Side-chain replacements in a minibinder against a Pru domain-containing protein

The target is a Pru domain-containing protein from Piroplasmida.

Target sequence: MVPEKGVICEIRAGKCNYKDNVVSPDERKGCLRLYRGDDCLLSSQWLTREDNKIEDNHYVFDDAYLERIDRCDTGEVYVLRFTNSPLKLLYWMQETNLTTIKNFVETFNLNTGSNDKKVAVKPETSAQE

Starting binder sequence: MSEEKRKMFAAVLAIMLQELDLVKTEEEFRENAEQAAEQNFDFSEEEYEEFIEMAIEVWRKNQ

The predicted pose of the binder on its target:
Amino acid sequence: MVPEKGVICEIRAGKCNYKDNVVSPDERKGCLRLYRGDDCLLSSQWLTREDNKIEDNHYVFDDAYLERIDRCDTGEVYVLRFTNSPLKLLYWMQETNLTTIKNFVETFNLNTGSNDKKVAVKPETSAQE
Amino acid sequence: MSEEKRKMFAAVLAIMLQELDLVKTEEEFRENAEQAAEQNFDFSEEEYEEFIEMAIEVWRKNQ
């Protein structure tokens, strides 16, 4: 049985780079997605929306998750954390529909979670909008 | 860069510095924000001052 390849979930999002204590927000419009490659491994990818160029690719296993930074009141900002690395990747959602953001994050975290919940759950309310 | 995008970047900068616990005082925060702005953005003098003040405001509000 071959698991489905390609884009698992995606959302419009900008990215922020952190290097040598200097934050460098990328002003380009982007897409954050969870992608299953031909090797059946999952990757978190960030792409520019203008030319669909993959700029970032990080393999994810049972060791990554998106977490909302609740203290930010100027937008929907999330951090992608890795349990096996001090790497933190900051994204801000470029979506106006909060249900879309919630569904993306839930789907992302369900696919990168280890033993909590491996059952894919589709909220029916998001499917009608 | 639009004003809304500058506001968002100011907030992201402040939040990232807080998340990493890199600065302890407002003076240290201002110094880091100024370096980040100078190194990463081509702001006019007015845009630069506004960016720094917005970042400080987010920092203060989220302490």

All structures here are predicted, and every binding outcome is computed from them rather than measured.

The first candidate combines A11T and N62G, and its predicted affinity is about that of the starting design. On helix 1, binder A11 rests against target T74, which threonine only grazes. On helix 3, glycine gives up the marginal contact between binder N62 and target R71. The starting design remains the reference, the best design so far, on which each candidate is built and against which it is judged.

N40K with N62I also leaves predicted binding essentially unchanged. Binder N40, on helix 2, hydrogen-bonds to target S24, whereas lysine simply lies against it. Binder I62 makes fuller contact with target R71 than asparagine does. These changes may cancel or may both matter little, and neither is kept.

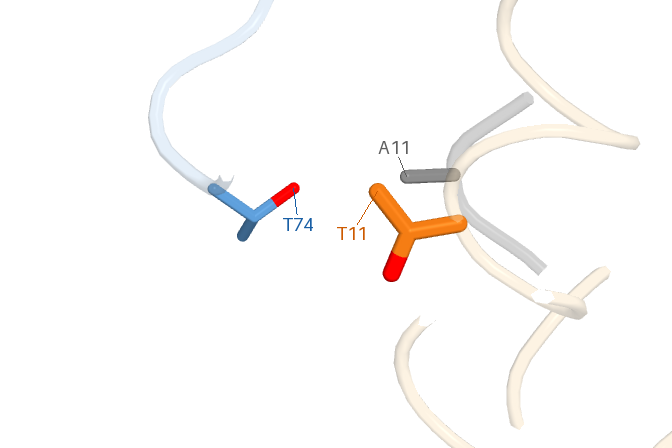
A11T is shown beside target T74, with the old side chain in gray, the new one in orange and target residues in blue. Each close-up shows one of several predicted models, with close polar atoms joined by dashes; the text counts only contacts that most of the models share.

Correction of order aside, each figure below follows its own candidate.

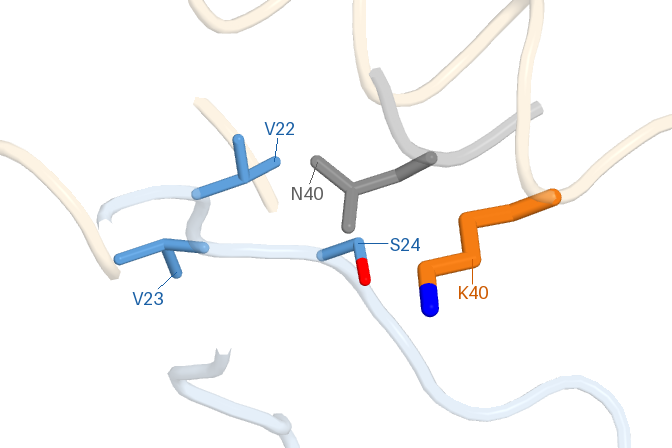
N40K is shown with target V22, V23 and S24.

L17I is predicted to strengthen binding. Leucine at this helix 1 position has no consistent target contact, while isoleucine just reaches target V23, and binder Q39 gains packing against target V22. The new direct contact is so light that the benefit may come from how the β-branched side chain settles the helices against this target strand. The candidate becomes the reference.

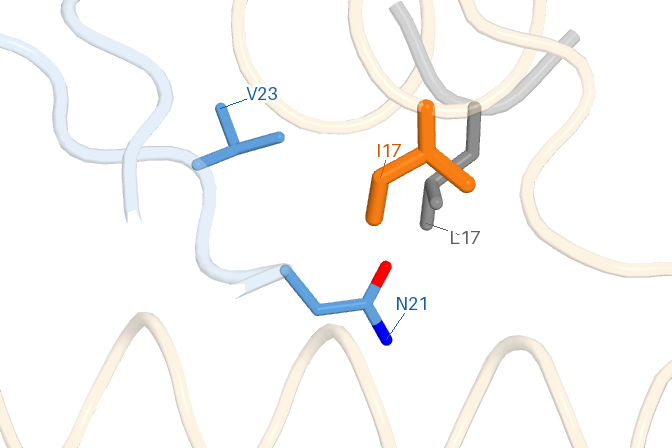
L17I is shown near target N21 and V23.

With E19N and Q39V, predicted affinity decreases sharply. In the reference, binder E19 on helix 1 forms salt bridges with target R71 and R81, lies against I69 and makes a backbone hydrogen bond with K88. Binder Q39 on helix 2 touches target V22. The candidate cannot be placed reliably, so its contacts are unknown. A shorter, neutral asparagine cannot form the salt bridges, which is a plausible cause, although the two replacements are not separated.

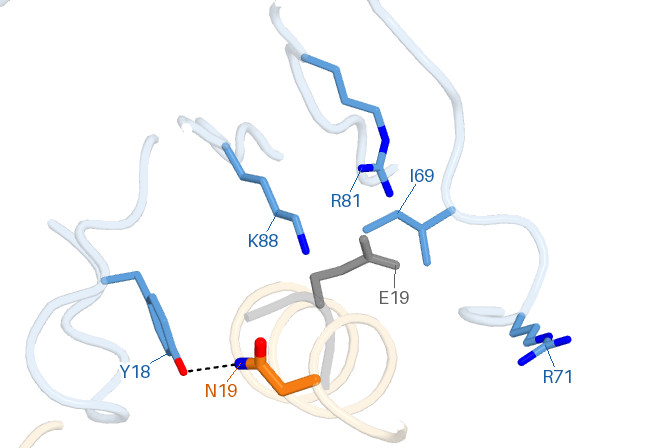
E19N is shown among target I69, R71, R81 and K88.

The A36Y candidate is predicted to bind far more weakly. Binder A36, on helix 2, only brushes target V22 and V23, and with tyrosine there the complex has no dependable arrangement. The large ring may be hard to accommodate among the side chains of this reference, which keeps its alanine.

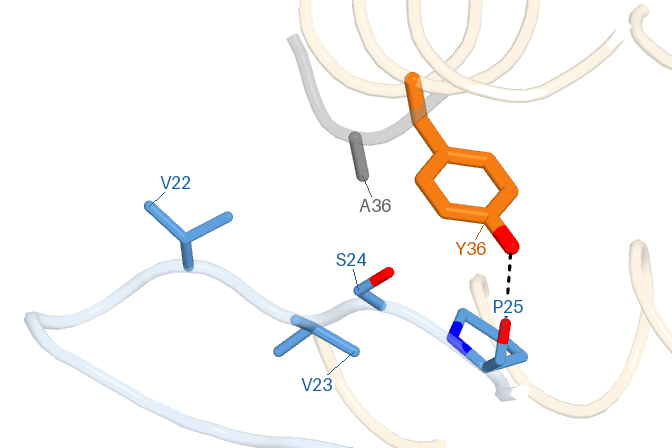
A36Y is shown alongside target V22, V23, S24 and P25.

Under V12A, the modelled interface deteriorates. From helix 1, binder V12 packs against target C16 and W92, while alanine retains only W92. Removing two methyl groups probably leaves this hydrophobic site underfilled, and the replacement is dropped.

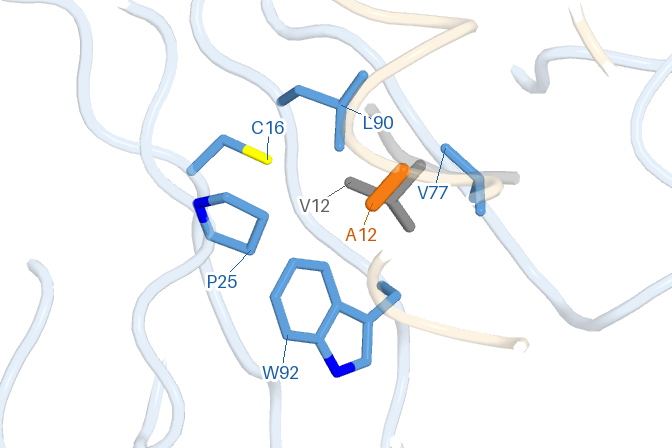
V12A is shown with target C16, V77, L90 and W92.

A11F is predicted to weaken binding. The ring exchanges alanine's contact with target T74 for packing against target I69, R71 and C72. Binder V12 also gains target V77, and binder N62 hydrogen-bonds to target R71. However, binder I15 loses target C72, binder Q18 loses its hydrogen bond to target R71, and binder Q35 leaves target V22. Phenylalanine seems to compete for a surface that its neighbours already serve.

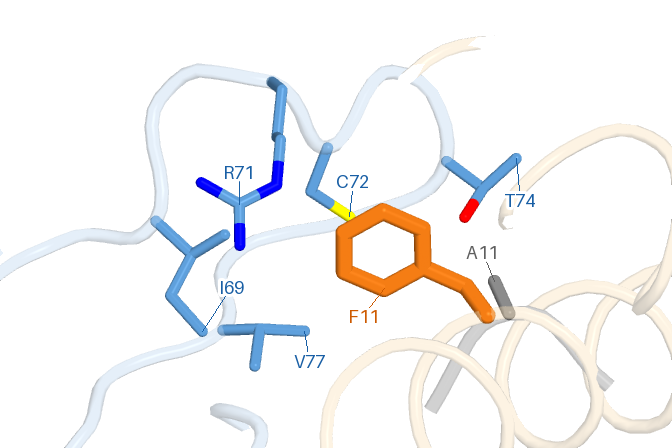
A11F is shown with target I69, R71, C72 and T74.

I15Y lowers predicted affinity. Binder I15, on helix 1, fits against the target loop residues I69 and C72, but the tyrosine candidate's position on the target is uncertain. A compact aliphatic side chain may suit this patch better than a long ring with a polar tip.

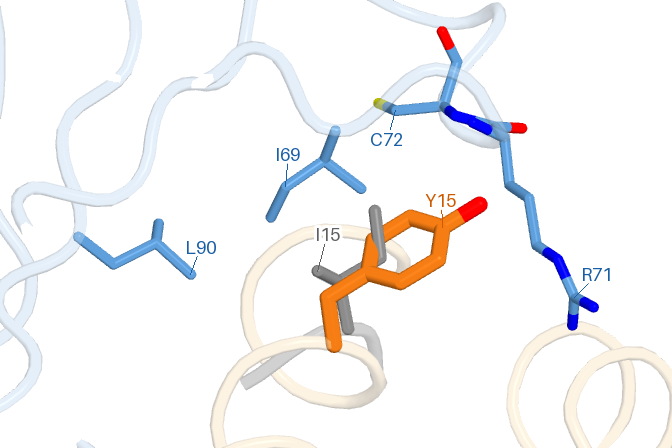
I15Y is shown near target I69, R71, C72 and L90.

Together, V12I and Q35K make little difference to predicted binding. Binder I12 keeps target W92 but not C16, and binder K35 on helix 2 lies against target V22 as glutamine does. Binder L13, L20 and L22 gain contacts with target P25, L90 and V23, respectively. Meanwhile, binder Q39 loses target V22, and binder N40 loses a hydrogen bond to the backbone of target V23. The gains and losses appear to balance, and the reference stands.

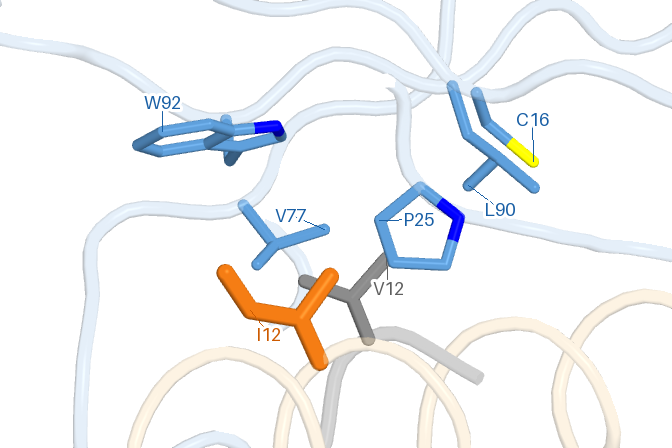
V12I is shown with target C16, P25, L90 and W92.

For A10E with M16R, the modelled interface deteriorates severely. Both positions are on helix 1, where binder A10 has no regular target partner and binder M16 nestles against target C16, V23 and L90. No trustworthy pose emerges for the candidate. A charge introduced into methionine's nonpolar site is the likelier problem, though A10E may contribute.

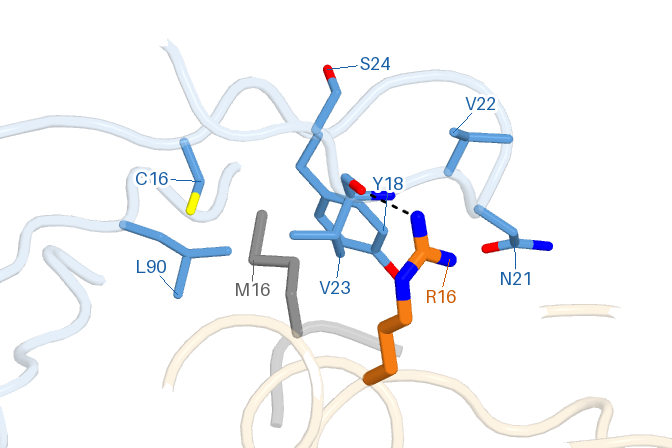
M16R is shown among target C16, Y18, V23 and L90.

The candidate carrying V12L and Q39Y is predicted to bind about as tightly as the reference. Binder L12 trades target C16 for V77 and L90 while keeping W92. Binder Y39 preserves glutamine's contact with target V22, although binder Q35 loses its own. Position 12 appears to tolerate a somewhat larger aliphatic group, but the pair is not carried forward.

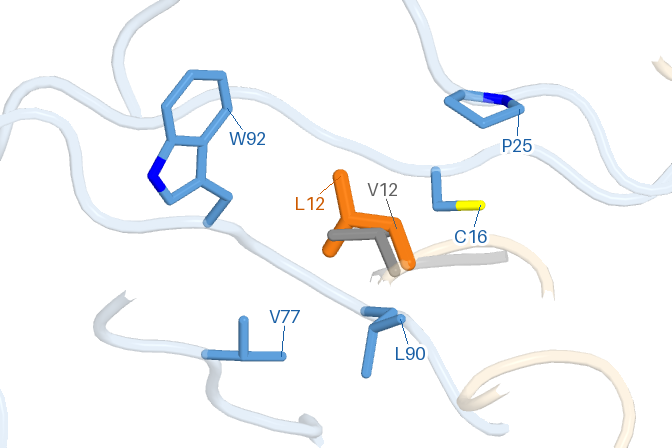
V12L is shown with target C16, V77, L90 and W92.

F41M leaves predicted affinity about level. Binder F41, in a loop, lies against target P25 and E27, and methionine keeps only P25. Binder K5 gains a hydrogen bond to the backbone of target E27 and binder V12 reaches target P25, while binder N40 loses its bond to the backbone of target V23. The ring seems dispensable, but with no net benefit from the replacement, F41 stays.

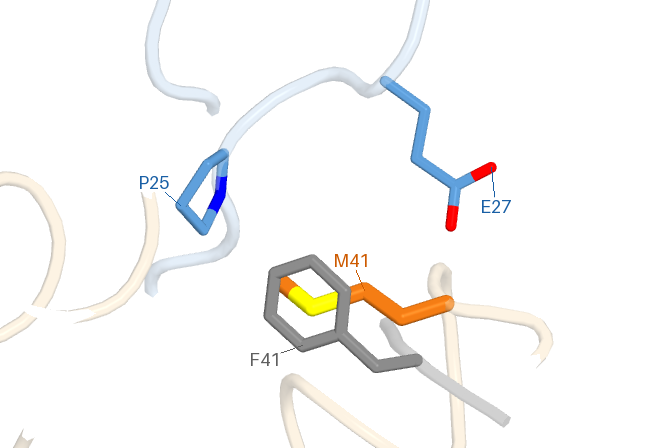
F41M is shown beside target P25 and E27.

L22Q is predicted to weaken binding greatly. Binder L22, in the loop after helix 1, rests on target Y18, and the glutamine candidate has no well-defined placement. Because glutamine is similar in size but polar, the result suggests that hydrophobic contact with the tyrosine ring matters, even from a loop.

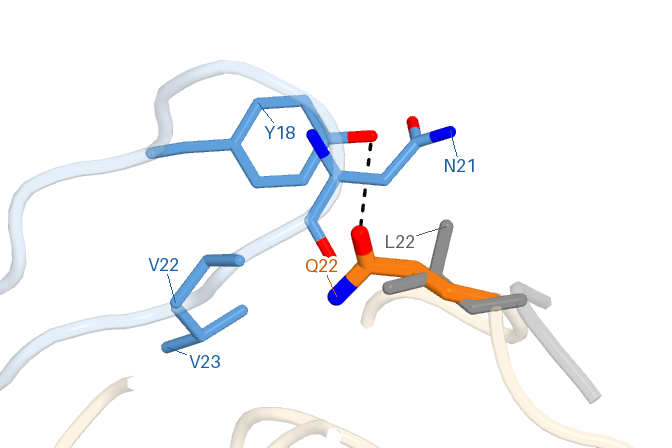
L22Q is shown near target Y18, N21, V22 and V23.

With V12Y, the binder is predicted to bind more weakly. Valine's contacts are target C16 and W92, while the tyrosine model is too uncertain to interpret. Taken with the alanine, isoleucine and leucine candidates, this suggests that the site prefers a medium-sized aliphatic side chain.

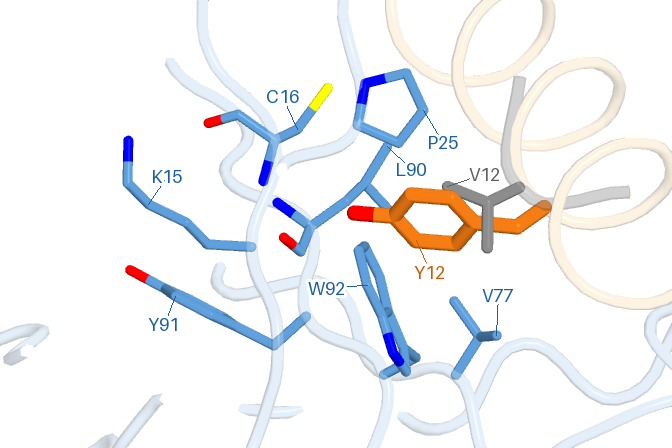
V12Y is shown among target C16, P25, V77, L90 and W92.

When V12I and A36Y are combined, predicted affinity increases greatly. Binder I12 exchanges target C16 for P25 and V77 and retains W92. Where alanine only skims target V22 and V23, binder Y36 packs against target S24 and P25 and hydrogen-bonds to the P25 backbone. Binder L13 and M16 also gain target P25, and binder I15 gains target R71. In return, binder M1, F9 and M16 lose target E27, P25 and V23, respectively.

A36Y alone is strongly unfavourable in the predictions, and V12I alongside Q35K is neutral, so the effect of tyrosine depends on the residue at position 12. Both new side chains touch target P25, and isoleucine may seat the binder in a way that lets the ring fit. This candidate becomes the reference, carrying both replacements along with L17I.

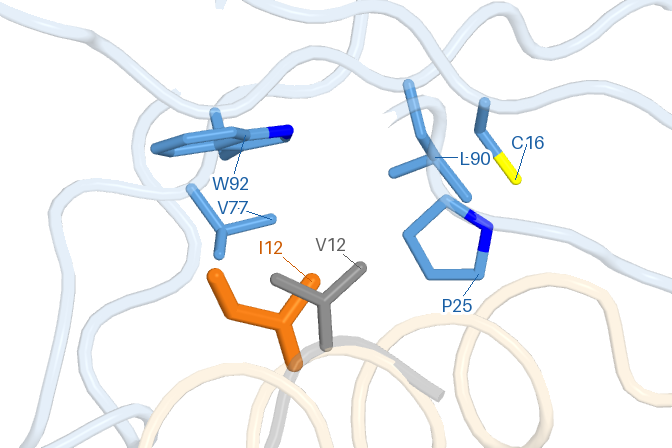
V12I is shown with target C16, P25, V77 and W92.

D21K causes a large decrease in predicted affinity. Binder D21, in the loop after helix 1, has no persistent target contact, and the lysine candidate cannot be positioned with confidence, so the contacts do not explain the result. Reversing the charge might disturb the loop or bring repulsion from basic target residues such as K88.

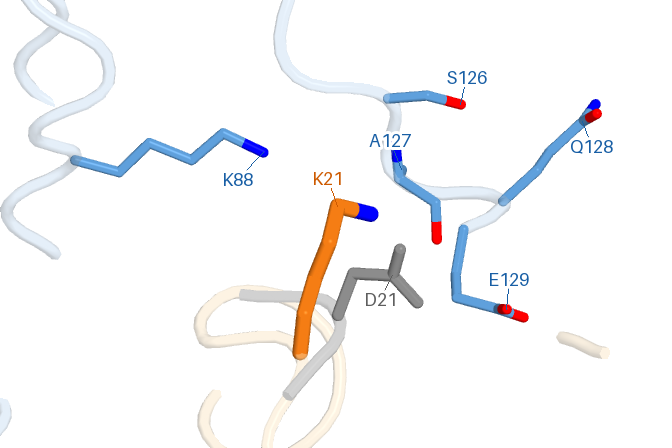
D21K is shown with the variant laid onto the earlier design's pose, along with target K88, Q128 and E129.

M16R paired with Y36A is predicted to bind much more weakly. In this reference, binder M16 is surrounded by target C16, P25, V77, L90, Y91 and W92, and binder Y36 engages target S24 and P25. The candidate yields no reliable pose. Arginine presumably suits the hydrophobic pocket poorly, and alanine cannot reproduce tyrosine's packing or hydrogen bond, so either or both could be responsible.

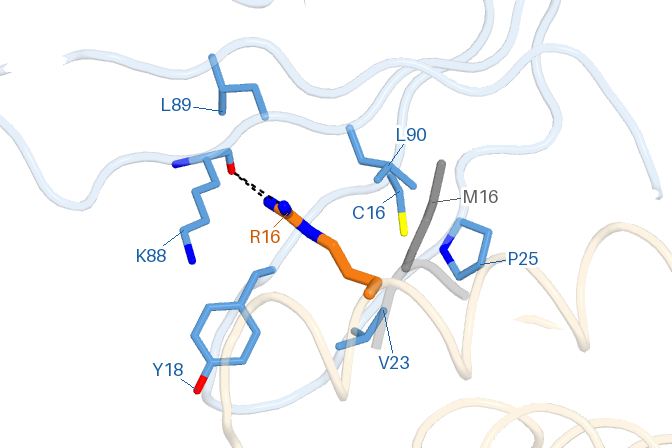
M16R is shown among target C16, V23, P25 and L90.

With Y36Q alone, the modelled interface deteriorates greatly. The binder shifts, and glutamine hydrogen-bonds to the backbone of target N21 and V23 and touches V22, in place of tyrosine's contacts with target S24 and P25. Binder I12, L13 and M16 all lose target P25, while binder M1, F9 and I12 pick up target E27, P25 and C16, respectively. The new hydrogen bonds apparently cannot make up for the packing that tyrosine supports when I12 is present.

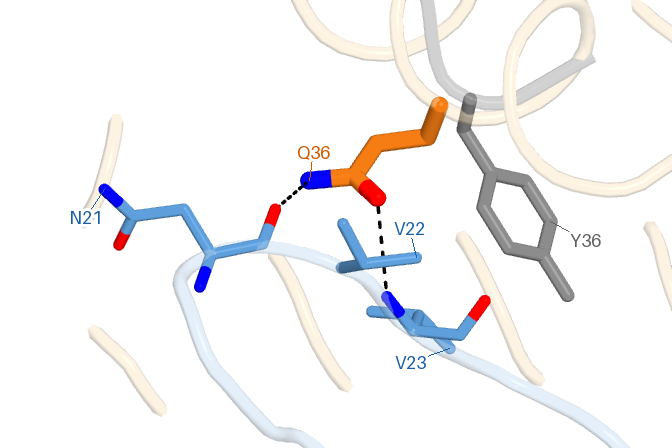
Y36Q is shown with the old binder laid onto the new pose, beside target N21, V22 and V23.

The N40S candidate is predicted to bind more tightly. In this reference, binder N40 on helix 2 makes only glancing contact with target S24 and E27, and serine retains just a light touch on E27. The contacts offer no clear explanation, though a smaller side chain may fit more easily one helical turn from binder Y36. The replacement is kept.

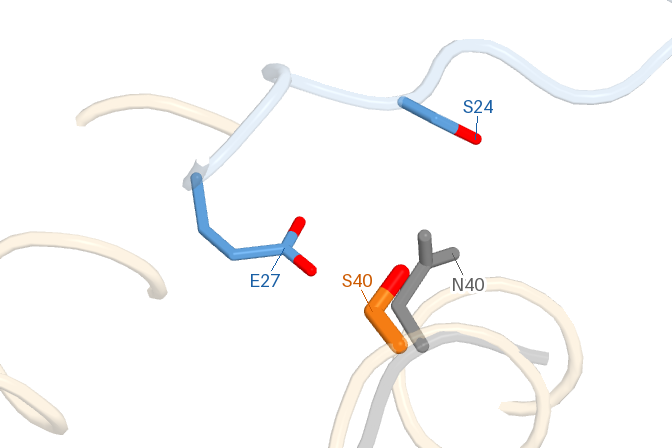
N40S is shown near target S24 and E27.

The best design overall carries V12I, L17I, A36Y and N40S. It is predicted to bind far more tightly than the starting design, and its interface is modelled with confidence.

Final binder sequence: MSEEKRKMFAAILAIMIQELDLVKTEEEFRENAEQYAEQSFDFSEEEYEEFIEMAIEVWRKNQ

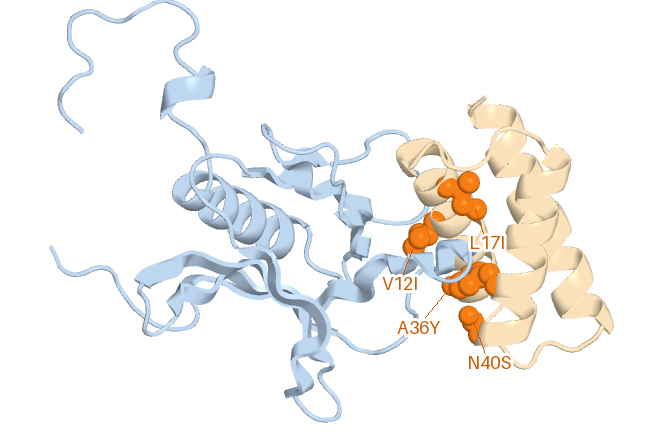
The whole final complex is shown with the target in pale blue, the binder in pale orange and the side chains that differ from the start as orange spheres.

Against this target, the predictions favour a hydrophobic face on helix 1. At its centre, binder M16 fills the pocket lined by target C16, P25, V77, L90, Y91 and W92. Around it are a medium-sized aliphatic residue at binder position 12, binder M8 and F9 against target W92, binder I15 against target I69 and C72, and binder I17 against target V23. They also favour glutamate at binder position 19, facing target R71 and R81, and leucine at position 22, on target Y18. On helix 2, the preferred arrangement is binder Y36 on target S24 and P25, provided it is paired with I12, and a small serine at position 40.

The predictions argue against aromatic rings at binder positions 11, 12 and 15, alanine at 12, lysine at 21, and glutamine at 22 or 36. Arginine at 16 and loss of the charge at 19 also look unfavourable, although each is seen only alongside another replacement.